The target, a bacterial AMP-dependent synthetase/ligase domain-containing protein: MYPGEIAKSTPDKPAIIMSDTGESMSFLELHEYAERMANLFQAAGLKPGDHVALCLENRMEFLPICWGAHYAGLYYTAISSRLTAPEMAYIINDCGAGAFITSTYKAQEAIELEDDIPHVFAT

The starting binder, a nanobody: QVQLQESGGGLVQPGGSLRLSCAASGFTVEYFTMGWFRQAPGKEREFVAASFSFFDLTNYADSVKGRFTISTDNAKNTVYLQMNSLNSGDTAVYYCAAITSSRRAMTKAEKYDYWGQGTQVTVSS

A model of the two together, with the target as the first chain:
Amino acid sequence: MYPGEIAKSTPDKPAIIMSDTGESMSFLELHEYAERMANLFQAAGLKPGDHVALCLENRMEFLPICWGAHYAGLYYTAISSRLTAPEMAYIINDCGAGAFITSTYKAQEAIELEDDIPHVFAT
Amino acid sequence: QVQLQESGGGLVQPGGSLRLSCAASGFTVEYFTMGWFRQAPGKEREFVAASFSFFDLTNYADSVKGRFTISTDNAKNTVYLQMNSLNSGDTAVYYCAAITSSRRAMTKAEKYDYWGQGTQVTVSS
Repeated sequence: MYPGEIAKSTPDKPAIIMSDTGESMSFLELHEYAERMANLFQAAGLKPGDHVALCLENRMEFLPICWGAHYAGLYYTAISSRLTAPEMAYIINDCGAGAFITSTYKAQEAIELEDDIPHVFAT
Repeated sequence: QVQLQESGGGLVQPGGSLRLSCAASGFTVEYFTMGWFRQAPGKEREFVAASFSFFDLTNYADSVKGRFTISTDNAKNTVYLQMNSLNSGDTAVYYCAAITSSRRAMTKAEKYDYWGQGTQVTVSS
């Protein structure tokens, strides 16, 4: 069941609630965020069947970014923020990711020094 | 086909202001890192400002911080550079540029794939 279908019938229903803050995102908000992410991936030249890698801490945007990848027909691999840049680069290359999305400035900075990663996005 | 067209350059007195525009076609500016660079006669092209408006990221050269502001109008597919408190050191040809990612290399001209033709800004007393 896709967030976009639920957003049509119950757009204001909570889809995500953060247990530590109580912050929430409705199904409409989730769907719209996922659409924006799919558009970003497509603008970066990613095609259905391509891969993205994610290094996102415990954050609300994790699920919308995963659904954005799904909307664009992409596979995703989640990477621990505890890894070093060479270890992250190994995983990104092993899965053949065409883009890397991270919520941490230090992960972004470290990975951008690795020349073999084609697109790096920070939230 | 990607095109970038700068406008808004001209002659201005010290302490004055100008607003540069960069109209883009062939791509959506929201999804690109957009940059402004400048080149004075006999000097290398230098970084001025850049943005990736999708995630609200901006970067400024130290020489322009607090005086210049980069902004984007996604509905018009246009990027702006508001230049305040201009001085003679700001005299240059200003270039709009774009790349497809938000990589940390926003300040590195060699990473930008697309360039405008430039617009002259002259600050004279």

The site combines a target helix, bearing Arg36, Met37, Leu40 and Ala43, with a strand running from His119 to Ala122. Aromatic residues of the binder's CDR1 and CDR2 loops cover the helix and part of the strand, while CDR3 hydrogen-bonds to the target's backbone. Numbering is sequential along each chain, not by an antibody scheme. All structures and binding effects here are computed rather than measured.

## Phe54 and Arg103

Do Phe54 to His and Arg103 to Asn cost us anything in binding?

Yes, predicted binding falls sharply, and no reliable pose emerges. Phe54 normally rests against target Arg36, Met37 and Leu40, while Arg103 hydrogen-bonds to the backbone of target Ile117. Histidine may be too polar, or asparagine too short. The starting design remains the template, the best so far on which each mutant is built.

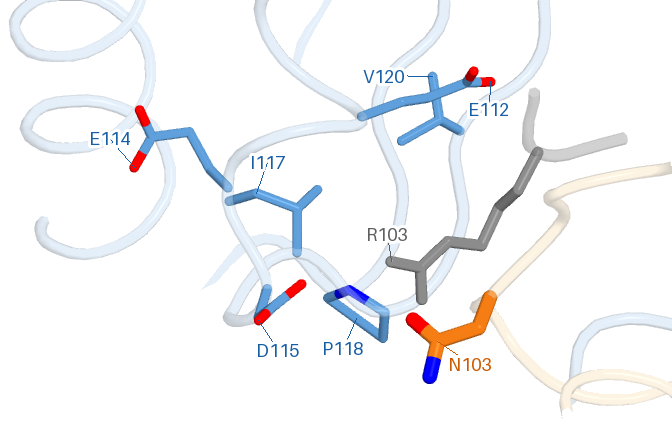
Arg103 to Asn, overlaid on the template's pose near target Glu114, Asp115 and Ile117, with the old side chain gray, the new orange and target residues blue. Throughout, dashed lines are the polar contacts of just the one model drawn; the text goes by what most predictions agree on, which may be fewer bonds.

## Thr100 and Ala109

Do Thr100 to Ser and Ala109 to Pro tend to improve or spoil binding?

They are predicted to improve it. Thr100 only grazes target His119, whereas Ser100 hydrogen-bonds to it through both backbone and side chain. Binder Ser101 and Ser102 gain bonds to the target backbone at Val120 and Ala122. Losing a methyl group may let the loop settle closer, and proline, without lasting target contact, may stiffen it. Both replacements enter the template.

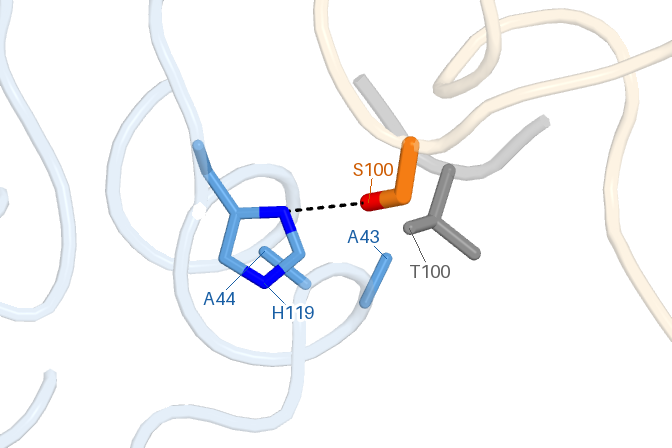
Thr100 to Ser beside target Ala43, Ala44 and His119.

## Glu30 and Arg104

How does binding shift, if at all, with Glu30 to Trp and Arg104 to Leu?

It shifts far downward in the prediction, leaving the binder's placement uncertain. Tryptophan cannot keep Glu30's salt bridge to target Arg36. That is a plausible cause, since Arg104 has no stable contact to lose, but neither replacement is tested alone. The template stands.

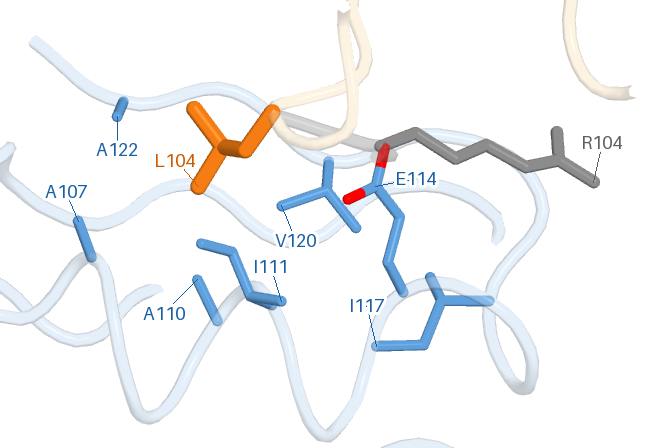
Arg104 to Leu near target Ala107, Ile111 and Glu114.

## Phe52 and Ser100

Is there a cost to Phe52 to Arg with Ser100 to Ala?

Yes, a large predicted one, with no dependable pose, so both are discarded. Arginine puts a charge where Phe52 meets the hydrophobic target residues Leu40 and Phe121. Alanine removes the hydroxyl that bonds to target His119. Either could account for the loss.

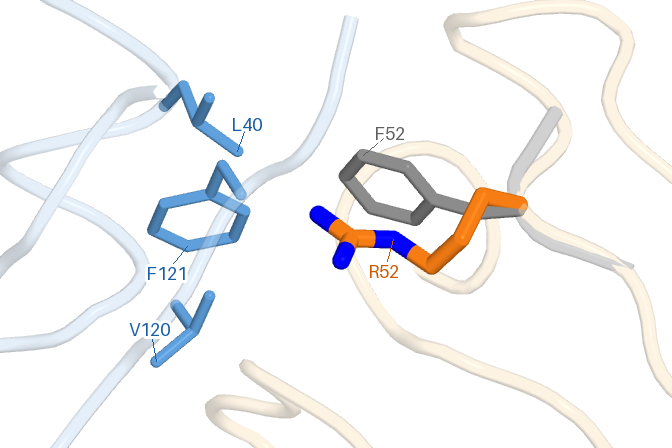
Phe52 to Arg, overlaid on the template's pose near target Leu40, Val120 and Phe121.

## Phe54 and Leu57

Would Phe54 to Tyr and Leu57 to Ile improve binding or spoil it?

They are expected to spoil it badly, and the complex cannot be modelled with confidence. Leu57 only brushes target Ala122 and Thr123, so suspicion falls on tyrosine's added hydroxyl, which may lack room or a partner near target Met37 and Leu40. Neither replacement is kept.

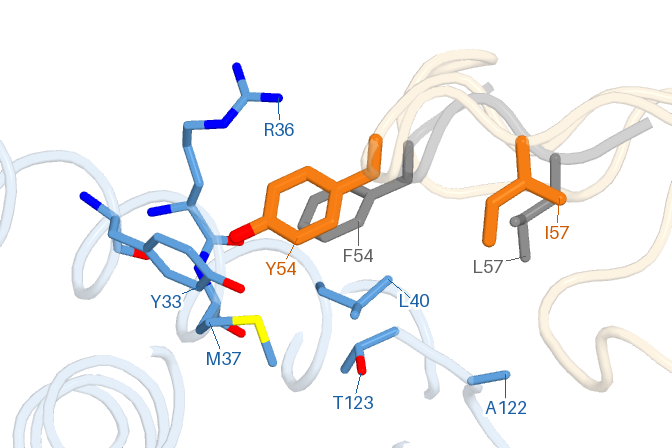
Phe54 to Tyr and Leu57 to Ile, with target Met37, Leu40, Ala122 and Thr123.

## Ser100 and Arg103

Which way, if either, does binding move with Ser100 to Tyr and Arg103 to Tyr?

Predicted binding moves downward, so the template stays. Tyr100 lies against target Ala43, Ala44, His119 and Phe121 and bonds to the helix backbone, but gives up serine's side-chain bond to His119. Tyr103 keeps arginine's contact with target Val120 and adds Ile111. These richer contacts do not explain the decline, though bulky rings might strain the loop.

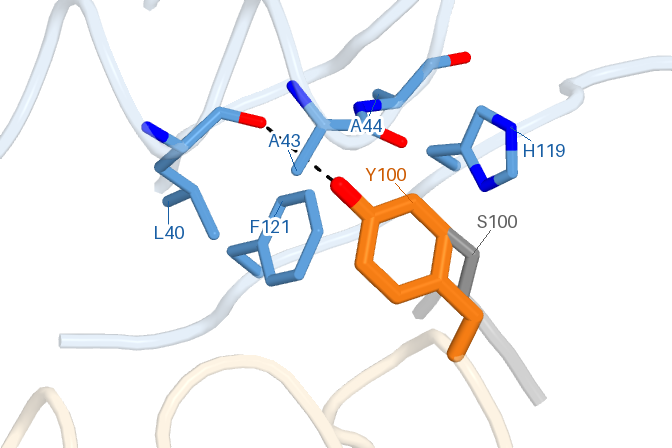
Ser100 to Tyr among target Leu40, Ala44, His119 and Phe121.

## Leu57 and Ser101

Do we lose any binding with Leu57 to Gly and Ser101 to Tyr?

Yes, modelled binding weakens, and both are dropped. Glycine loses leucine's faint contacts. Tyr101 reaches target Ala43, Ala44 and His119, and binder Phe55 picks up target Phe121. However, Ser101's bond to target Val120 disappears, along with Ser102's backbone pairing there and Ser100's bonds to target His119. New packing seems a poor exchange for this network.

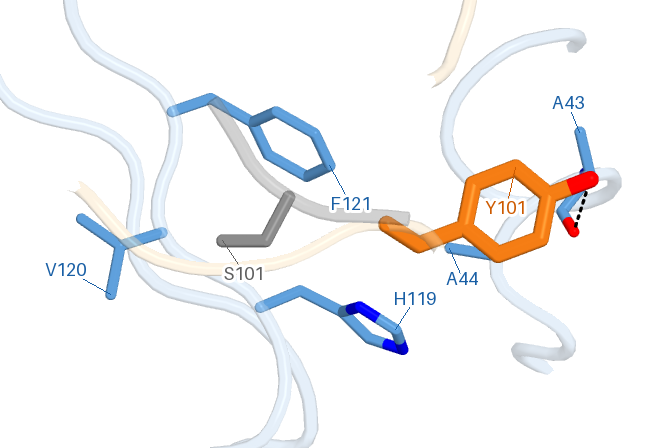
Ser101 to Tyr near target Ala43, His119 and Val120.

## Tyr31 and Ser102

Are Tyr31 to Val and Ser102 to Met likely to help or harm binding?

The prediction is severe harm, without a trustworthy pose. Valine is probably too short to replace Tyr31 across target Asn39, Leu40 and Ala43. Methionine lacks the hydroxyl through which Ser102 bonds to the target backbone at Val120 and Ala122. The template is unchanged.

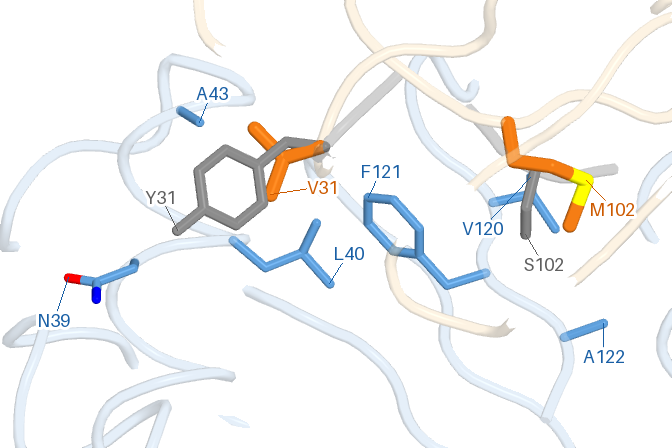
Tyr31 to Val and Ser102 to Met, with target Asn39, Leu40, Val120 and Ala122.

## Phe54 and Ser102

How does binding respond to Phe54 to Tyr with Ser102 to Asp?

Computed binding drops steeply, no convincing pose remains, and neither is retained. Aspartate cannot donate serine's hydrogen bonds and may be repelled by the target strand's carbonyl oxygens. Tyr54 again accompanies a large loss, suggesting that the patch around target Met37 prefers phenylalanine, though the partner replacements prevent certainty.

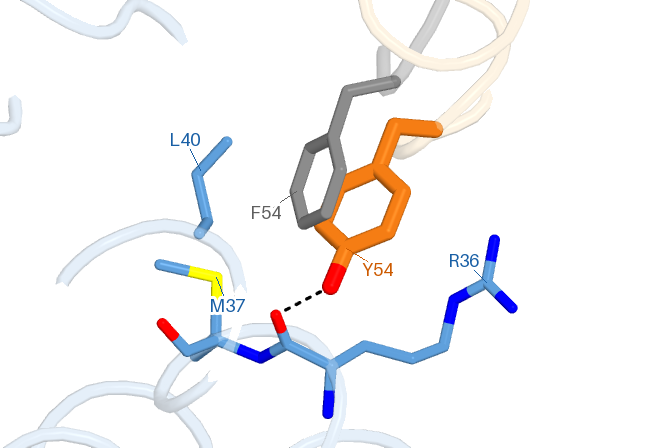
Phe54 to Tyr beside target Arg36, Met37 and Leu40.

## Phe52 and Phe55

Do Phe52 to His and Phe55 to Leu cost us binding?

Yes, binding is predicted to weaken. His52 loses target Phe121 and scarcely reaches Leu40, while Leu55 trades target Met37, Ala122 and Thr123 for Phe121. Binder Phe32 takes over target Ala43 from Tyr31, and binder Phe54 and Ser100 lose their backbone bonds. The large nonpolar rings probably help seat the whole interface, and the template keeps them.

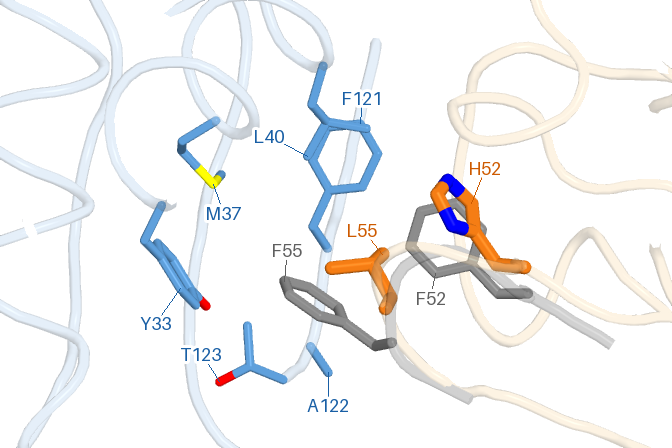
Phe52 to His and Phe55 to Leu near target Met37, Leu40 and Phe121.

## Phe54 and Ser100

Do Phe54 to Asp and Ser100 to Trp tend to strengthen or weaken binding?

They weaken it greatly in the model, leaving the pose unresolved. Aspartate brings a charge to target Met37 and Leu40, evidently without rescue from nearby Arg36, and tryptophan may crowd serine's place beside target His119. Both are set aside.

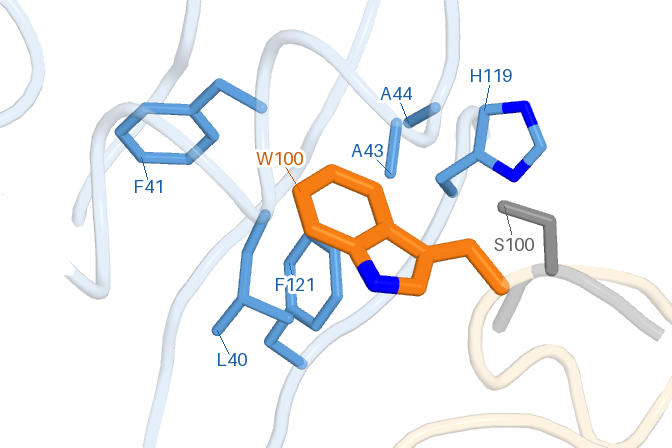
Ser100 to Trp among target Leu40, Ala44, His119 and Phe121.

## Leu57 and Arg104

What shift, if any, follows Leu57 to Gln and Arg104 to Tyr?

Predicted binding shifts upward. Gln57 turns a glancing contact into a hydrogen bond with the backbone of target Ala122. Where Arg104 had no regular partner, Tyr104 covers target Ala107, Ala110, Ile111, Val120 and Ala122, a nonpolar surface suited to a ring. These gains apparently outweigh some lost bonds from binder Ser100, Ser101 and Ser102. Both replacements join the template.

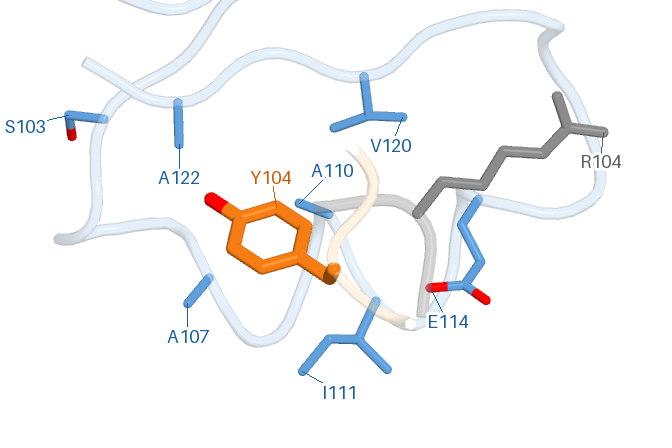
Arg104 to Tyr with target Ala107, Ala110, Ile111 and Val120.

## Phe32 and Thr33

Is any binding sacrificed by Phe32 to Tyr and Thr33 to Ser?

No, predicted binding holds about level. Neither position consistently touches the target before or after, which fits the indifferent result. The template stays as it is.

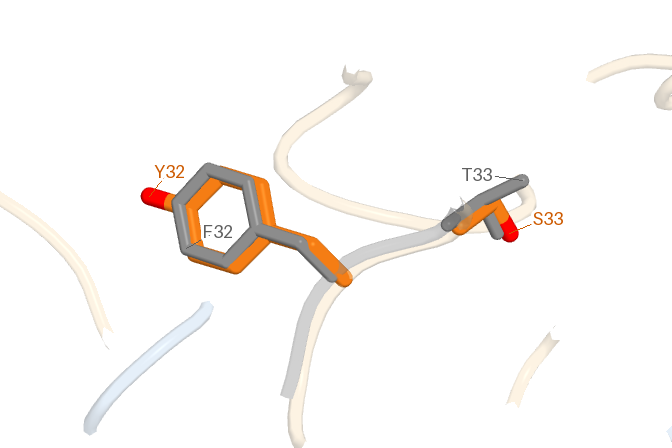
Phe32 to Tyr and Thr33 to Ser, with no target residue close enough to draw.

## Gln57 and Pro109

Should we expect Gln57 to Leu and Pro109 to Ala to improve or spoil binding?

These reversions are expected to spoil it and are not adopted. Leucine cannot make glutamine's bond to target Ala122, and binder Tyr104 loses target Ala107, Ala110 and Ile111, although the CDR3 serines recover their bonds. Position 109 has no lasting contact either way, so any contribution is probably through loop shape.

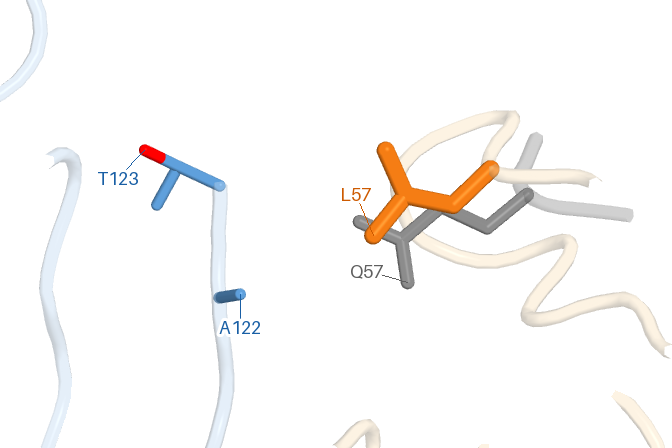
Gln57 to Leu beside target Ala122 and Thr123.

## Thr33 and Thr107

How does binding shift, if at all, with Thr33 to Ser and Thr107 to Leu?

It shifts upward in the prediction, and both enter the template. Neither position engages the target steadily before or after, yet binder Ser100, Ser101 and Ser102 regain bonds to target His119, Val120 and Ala122, respectively. The effect seems indirect. Ser33's earlier neutral showing points toward Leu107 without isolating it.

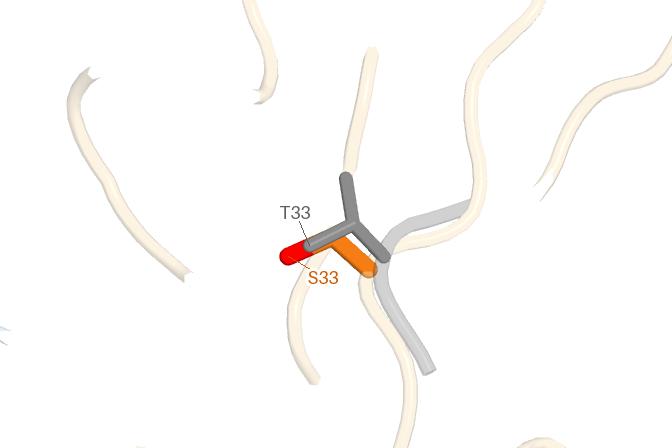
Thr33 to Ser, with no target residue near enough to show.

## The resulting design

The best design overall is: QVQLQESGGGLVQPGGSLRLSCAASGFTVEYFSMGWFRQAPGKEREFVAASFSFFDQTNYADSVKGRFTISTDNAKNTVYLQMNSLNSGDTAVYYCAAISSSRYAMLKPEKYDYWGQGTQVTVSS

It carries Thr33 to Ser, Leu57 to Gln, Thr100 to Ser, Arg104 to Tyr, Thr107 to Leu and Ala109 to Pro. Its interface is confidently modelled, and its predicted binding is far better than at the start.

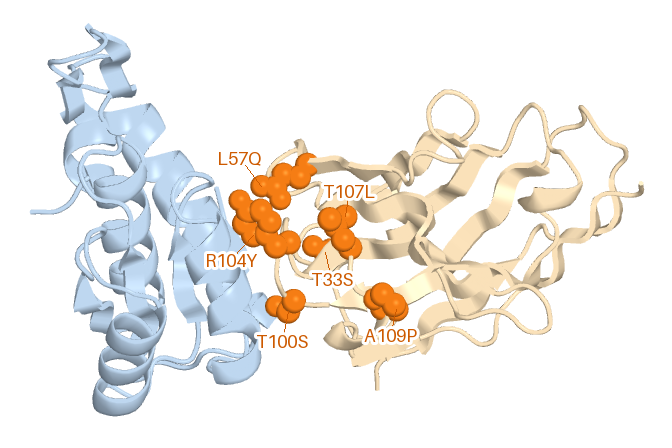
The final complex, with the target pale blue, the binder pale orange and the replaced side chains as orange spheres.

The predictions favor an aromatic core of binder Tyr31, Phe52, Phe54 and Phe55 over target Met37, Leu40, Ala43 and Phe121, with small hydrogen-bonding serines at binder positions 100 to 102 along the target strand. They also favor Gln57 bonding to the target backbone together with Tyr104 on the nonpolar patch around target Ile111. In the final model, binder Lys108 and Lys111 form salt bridges with target Glu114 and Asp115, while binder Leu107 and Pro109 may support CDR3 indirectly.

Judging from paired replacements, the predictions discourage adding polarity or charge at binder positions 52 and 54, shrinking the core rings, and putting bulk or charge into the serine stretch, even where a larger side chain adds contacts.